The target was a Nudix hydrolase domain-containing protein, possibly represented here by a single domain.

Target sequence: MTEFDIGEFFIHGEARDVAGEFQAVIVLRAKPPLRSLSHHQVARDRWFKTAELAEAAAREAALALKQAVDQGALEP

Starting nanobody sequence: QLQLVESGGGLVQAGGSMRLSCAASRNAILNIVGWHRQAPGKQRELVAKILLEIIYYADSVKGRFTISRDNTKNTVYLQMNSLKVEDTAVYYCAAITISEVREYWGQGTQVTVSS

The predicted pose of the binder on its target:
């Protein structure tokens, strides 16, 4: 599992199985002592035939999110 | 598509208070939002941000400024207390949408703190 560090969270991409179709999802997991976990569908206009394809798309989106946070308007 | 509109800026005496608002133009999930400021001749700096449930403040404003969010109104606030002349700047709100991984900025609102 490839995780990216964006300060207060680790983020990664995963596939979500919905009745035999797969969605790409970004997961944000708070670092201790916080214990929050949130899931966010990405690439909403696509469904994917395999979990591998959905996970790859999710990983690309997770990297893009890390880059936006690190290099964008909300960087410290 | 999504627009962020700042309001609430203006002239205030040192020691005073001011509340800035940033409203999203449509119903949107604002999971990653923050306030930046830029004083003349200086680089833009992050003042405060909300990353999901985590709140960050720059050292220069800790204890004086409070960021908050009202998701029912799609609005982010910056309450600024004990204002100093060095807080004078244009304040910008910004957001990143997670589902589209897109960055949005407001137009900015001027805050001027007089001594």
């Amino acid at each position: 599992m490839t995780e990216f560090d964006i300060g207060e969270f680790f983020i990664h991409g995963e596939a979500r199985d919905v009745a035999g179709e797969f969605q790409a999802v970004i997961v944000l997991r708070a670092k201790p002592p916080l214990r929050s976990l949130s899931h966010h569908q990405v690439a909403r206009d696509r469904w994917f035939k395999t979990a591998e394809l959905a996970e790859a798309a999710a990983r690309e989106a997770a990297l893009a999110l890390k880059q936006a946070v690190d290099q964008g308007a909300l960087e410290p | 598509q999504l627009q962020l509109v700042e309001s609430g800026g203006g002239l205030v005496q040192a020691g005073g208070s001011m509340r800035l608002s940033c409203a999203a133009s449509r119903n949107a999930i604002l999971n990653i939002v923050g306030w930046h400021r830029q004083a003349p001749g200086k680089q833009r700096e992050l003042v405060a941000k909300i990353l999901l449930e985590i709140i960050y403040y720059a050292d220069s404003v800790k204890g004086r400024f409070t960021i908050s969010r009202d998701n029912t109104k799609n609005t982010v606030y910056l309450q600024m207390n004990s204002l100093k002349v060095e807080d004078t700047a244009v304040y910008y709100c910004a957001a990143i949408t997670i589902s589209e991984v897109r960055e949005y900025w407001g137009q900015g609102t001027q805050v001027t703190v007089s001594s």

The site comprised strand residues (F9, L28, S38, H40), a largely hydrophobic helix face (A64, L65, A68, V69) and nearby loops, including the tail from A73 to P76. Initially, the nanobody's CDR2 lay around target F9, its CDR3 spanned strands and helix, and its framework met the tail. Numbering is sequential along each chain and follows no antibody scheme. All structures and binding effects described here were computed, and none was measured experimentally.

## Variant 1: I54V

The CDR2 swap I54V left predicted binding essentially unchanged. Valine kept the contacts with target E8 and F9 but no longer reached L34, suggesting that this contact was dispensable. The starting design remained the incumbent, or best design so far.

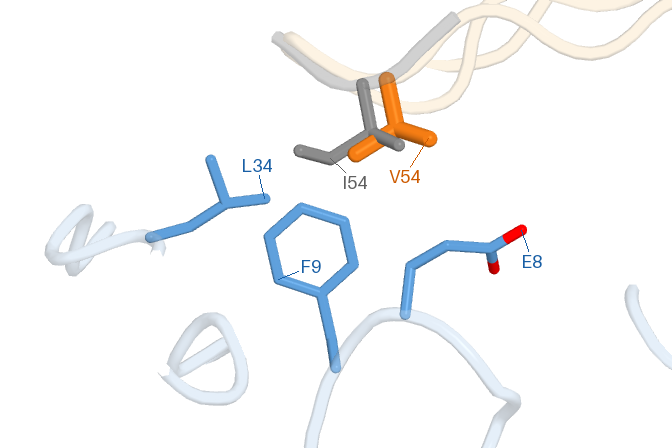
I54V is shown with the old side chain in gray, the new one in orange, and target E8, F9 and L34 in blue. Here and below, any dashes link polar atoms that lie close in one sampled model; the description keeps to bonds found in a majority of the models.

## Variant 2: Y56N

With Y56N in CDR2, predicted binding was stronger. Tyrosine had only grazed target P76, and asparagine only brushed E8, so the local contacts offered little explanation. Elsewhere, binder L51 gained target L74, while binder I96 lost L74 and I98 lost L65. This variant became the incumbent.

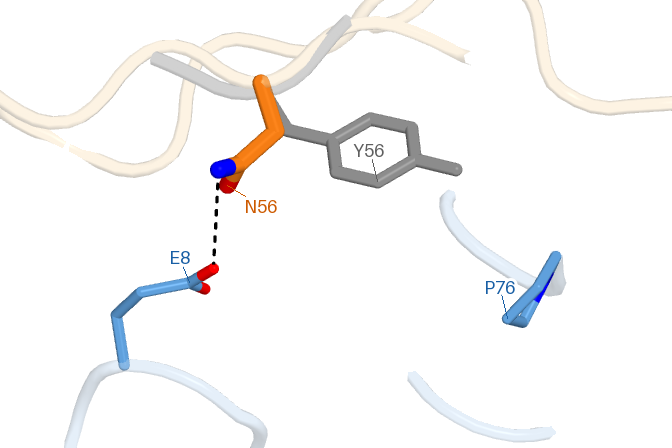
Y56N is shown with target E8 and P76.

## Variant 3: L51M+A95F

The pair L51M+A95F was computed to be unfavorable. In CDR2, methionine retained target I6 and F9 but lost L74. In CDR3, phenylalanine gave up alanine's marginal contact with target A73 and found no steady partner. Other packing against the tail also receded, but neither swap could be blamed individually.

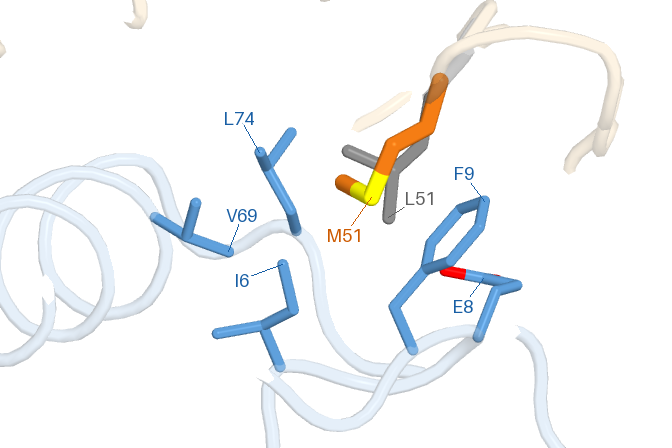
L51M is shown with target I6, E8, F9, V69 and L74.

## Variant 4: L52R

L52R in CDR2 was expected to reduce affinity. Arginine kept target F9 and formed a hydrogen bond to S38, but lost L28. Its binder neighbor L51 shifted from target I6 and L74 to L28, so accommodating the long, positive side chain may have cost more than the bond returned.

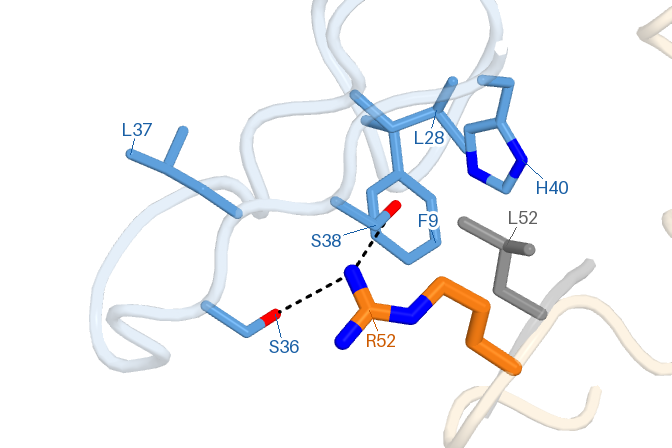
L52R is shown with target F9, L28, S36, L37, S38 and H40.

## Variant 5: E103A

The predicted effect of E103A in CDR3 was neutral, and the incumbent stood. Glutamate had rested against target G72 and A73 and hydrogen-bonded to the A73 backbone. Alanine made no lasting contact, implying that those interactions had brought little net benefit.

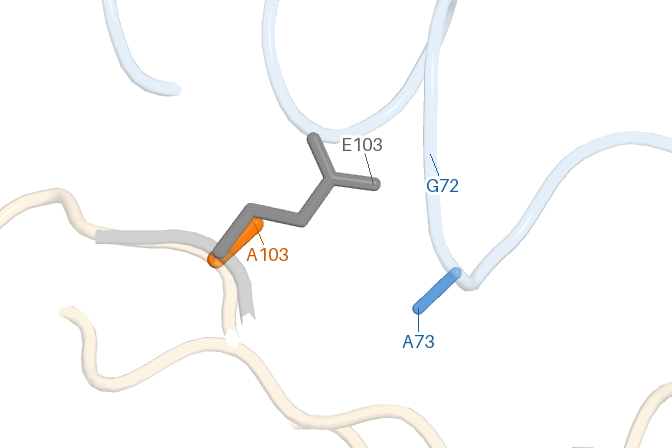
E103A is shown with target G72 and A73.

## Variant 6: I98T

Predicted binding was far weaker after the CDR3 swap I98T. Isoleucine had nestled against target L28 and H40, where a smaller, more polar threonine would probably fit poorly. The variant could not be placed reliably on the target, leaving its contacts unknown.

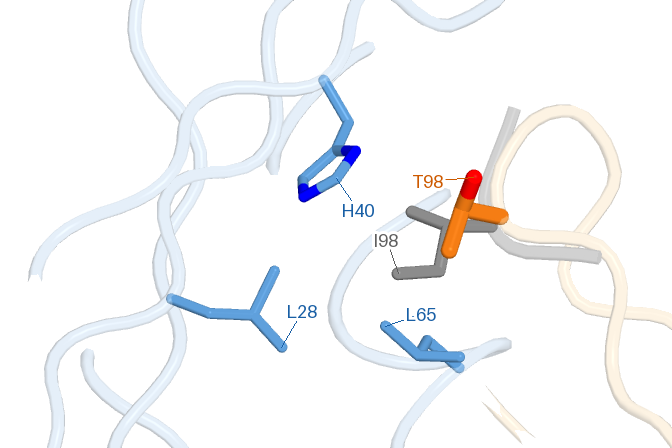
I98T is overlaid on the incumbent's pose, with target L28, H40 and L65.

## Variant 7: I32F

I32F in CDR1 made little difference to predicted affinity and was not kept. Isoleucine had touched only target L74, whereas phenylalanine also reached I6, L28, L65 and V69. However, binder L51 lost target I6 and F9, so the ring may simply have redistributed the hydrophobic packing.

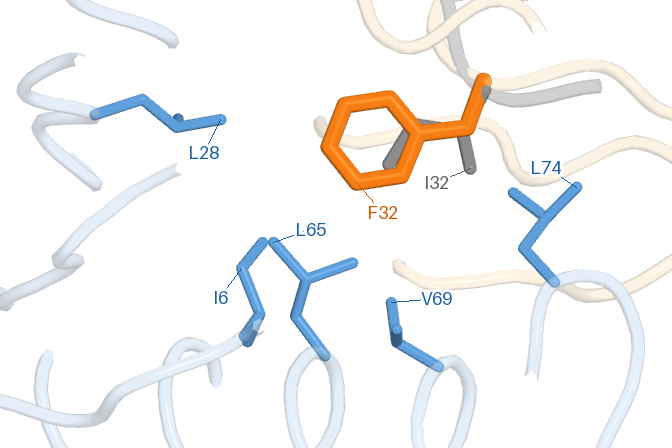
I32F is shown with target I6, L28, L65, V69 and L74.

## Variant 8: E103L

The E103L variant was predicted to bind more tightly. Leucine lay against target Q71 and G72 at the helix end, giving up glutamate's contacts with A73. Binder H36 moved its backbone hydrogen bond from target A73 to G72, and binder K49 gained one to L74. Since alanine had been neutral, the benefit probably came from added nonpolar packing more than from removing the charge. E103L joined Y56N in the incumbent.

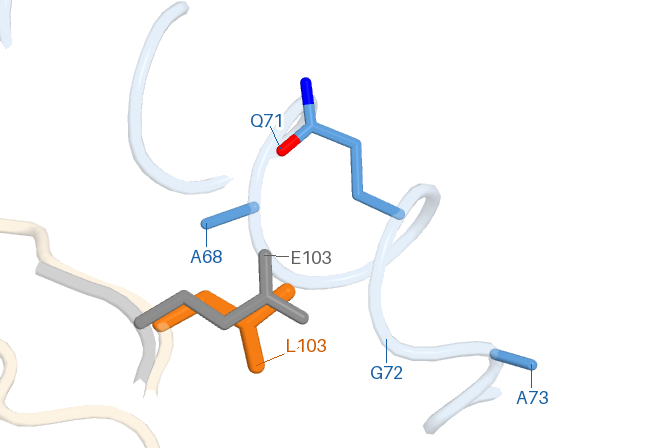
E103L is shown with target A68, Q71, G72 and A73.

## Variant 9: I54V

Repeated on the new incumbent, I54V was again computed to be neutral and was not adopted. As before, the shorter side chain lost target L34 while preserving E8 and F9.

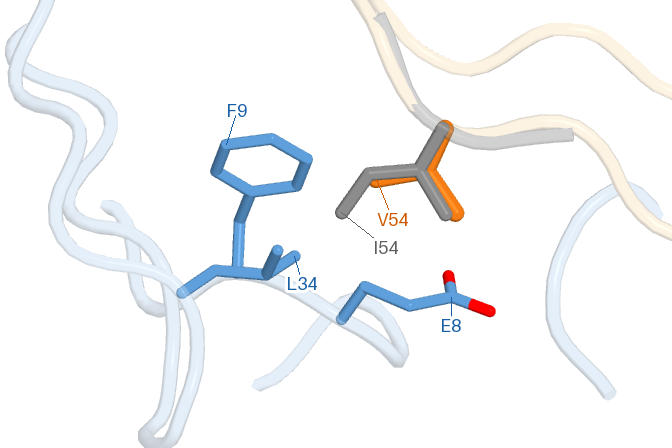
I54V is shown with target E8, F9 and L34.

## Variant 10: L52E+I54V

Together, L52E+I54V had a positive predicted effect. Glutamate lost target L28 but stayed against F9 and hydrogen-bonded to S38 and H40, whose side chains can both donate to a carboxylate. Valine again lost only target L34. Because I54V alone had been neutral on this incumbent, L52E was the likely source of the gain. Both swaps were carried forward.

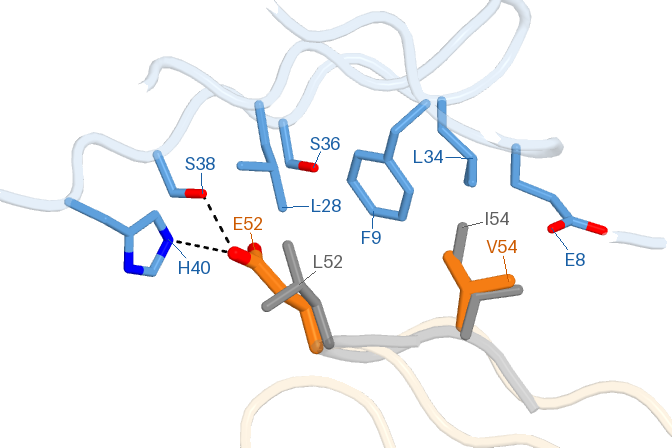
L52E+I54V is shown with target E8, F9, L28, L34, S36, S38 and H40.

## Variant 11: A94Y

With A94Y at the base of CDR3, the nanobody was predicted to bind more weakly. Alanine had sat against target L74, whereas tyrosine had no consistent partner. Hydrogen bonds from binder H36 and K49 to the backbone of target A73 and L74 also disappeared, suggesting that the bulky ring displaced the tail.

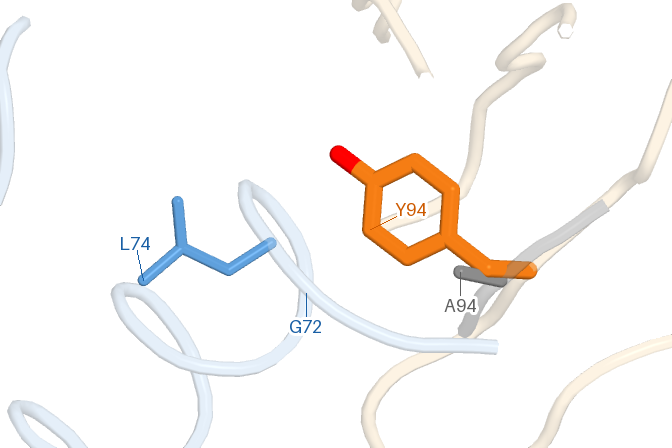
A94Y is shown with target G72 and L74.

## Variant 12: I29P+T97V

I29P+T97V produced no appreciable change in predicted binding. Neither position, in CDR1 and CDR3 respectively, steadily engaged the target before or after the swaps, and the incumbent was retained.

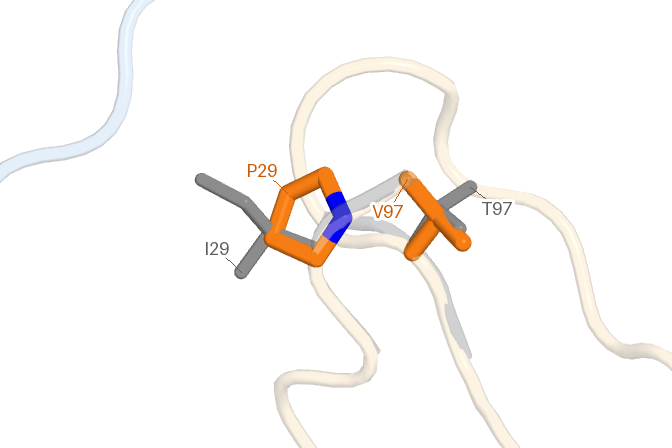
I29P+T97V is shown with no target residue near enough to draw.

## Variant 13: I98M

The predicted effect of I98M was negative. Methionine kept target H40 and L65 but exchanged L28 for I26. Although other binder residues gained contacts, the flexible, unbranched chain may have filled this spot less snugly than isoleucine.

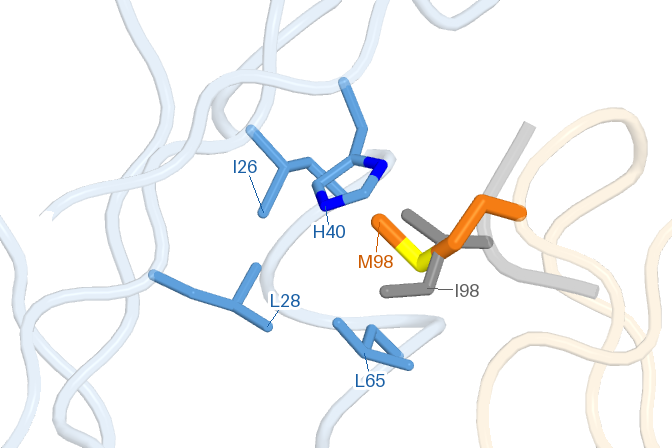
I98M is shown with target I26, L28, H40 and L65.

## Variant 14: I98D

I98D was expected to reduce affinity sharply. Aspartate formed a salt bridge with target R44 but abandoned L28, H40 and L65, and binder L103 and W105 lost target G72. The charge pair apparently could not replace the hydrophobic packing.

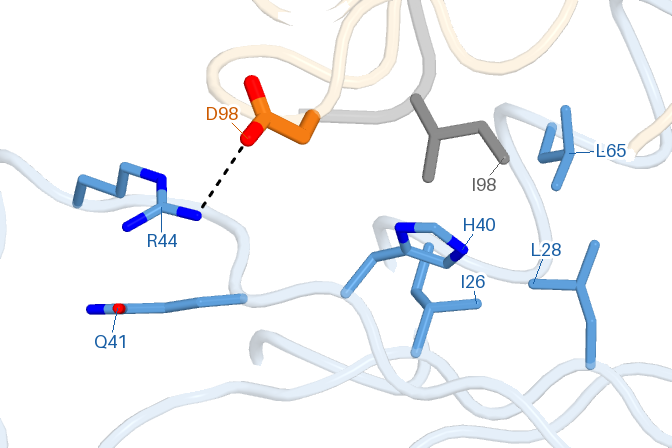
I98D is shown with target I26, L28, H40, Q41, R44 and L65.

## Variant 15: E52I

Predicted binding was weaker with E52I. Isoleucine touched target F9 and L28, as the original leucine had, but could not hydrogen-bond to S38 or H40. This supported the inference that those bonds were worth more than the L28 contact at this position.

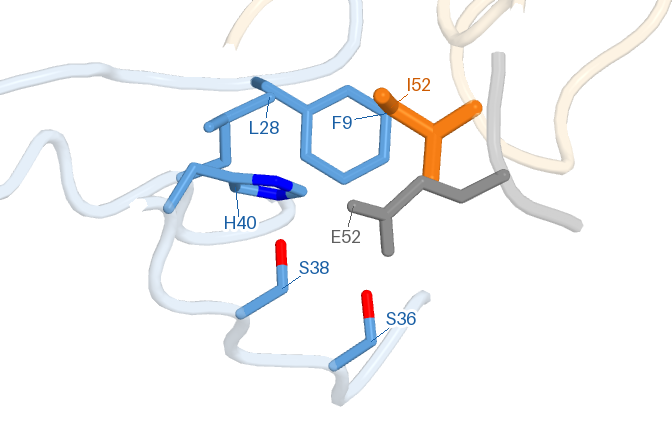
E52I is shown with target F9, L28, S36, S38 and H40.

## Variant 16: I32L

I32L left computed affinity about level, so the incumbent stayed. Both side chains rested on target L74. Together with I32F, this suggested that the position tolerated different hydrophobic shapes.

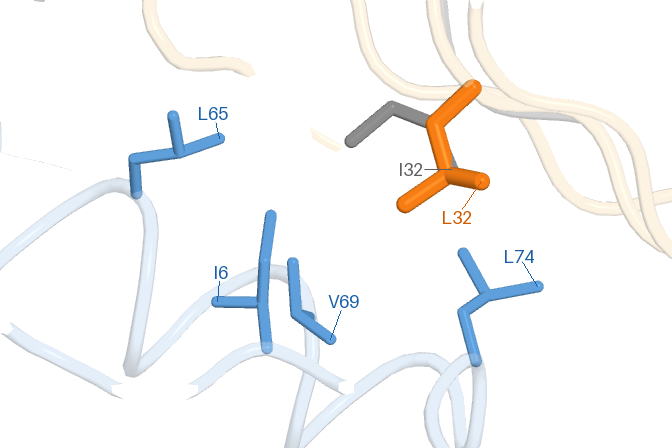
I32L is shown with target I6, L65, V69 and L74.

## Variant 17: I96F

The CDR3 swap I96F was computed to be strongly unfavorable. Isoleucine had bridged target A68, V69 and L74, whereas phenylalanine lay along A64, L65 and A68. Binder V101 lost target A64 and L65, and binder I98 lost L28. The ring seemingly crowded out its neighbors, a loss that a new backbone hydrogen bond between binder S99 and target A43 did not offset.

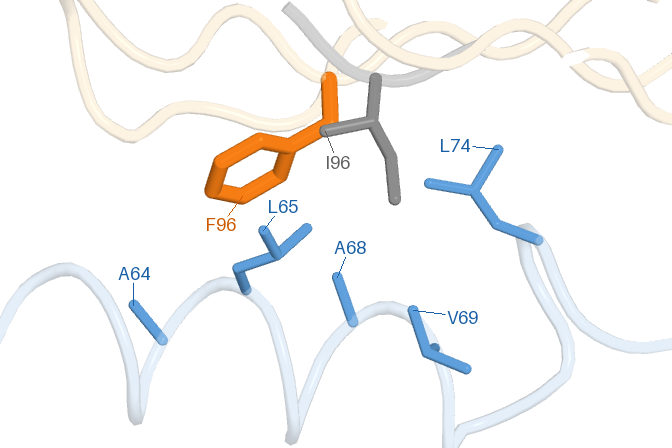
I96F is shown with target A64, L65, A68, V69 and L74.

## Final design and target preferences

The best design carried L52E+I54V+Y56N+E103L. It was predicted to bind far more tightly than the starting nanobody, and its interface was modelled with confidence.

Final sequence: QLQLVESGGGLVQAGGSMRLSCAASRNAILNIVGWHRQAPGKQRELVAKILEEVINYADSVKGRFTISRDNTKNTVYLQMNSLKVEDTAVYYCAAITISEVRLYWGQGTQVTVSS

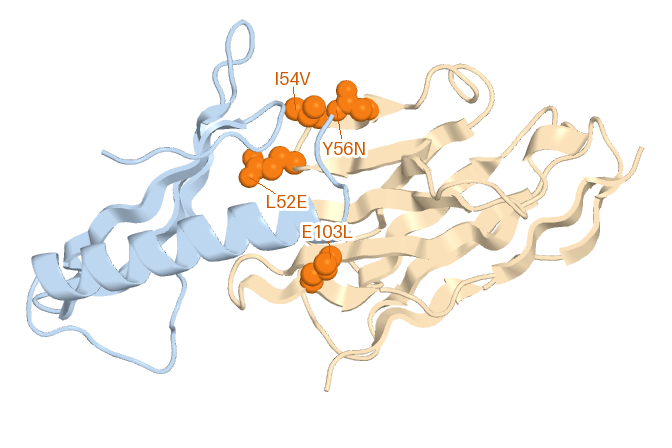
The final complex is shown with the target in pale blue, the binder in pale orange and the changed side chains as orange spheres.

Overall, the predictions favored an aliphatic CDR3 core, with I98 against target L28, H40 and L65, I96 between the helix and tail, and L103 at the helix end. In CDR2, they favored glutamate at position 52 for its bonds to target S38 and H40, and asparagine over tyrosine at 56. In the final model, target E8 accepted a hydrogen bond from binder N56 and formed a salt bridge with binder K49. A small alanine at binder position 94 appeared to leave room for H36 and K49 to hold the tail's backbone, while positions 32 and 54 tolerated the hydrophobic alternatives tried.

The predictions argued most strongly against a polar or charged residue at binder position 98 and an aromatic ring at 96. They also disfavored methionine at 98, tyrosine at 94, arginine or isoleucine at 52, and the pair L51M+A95F.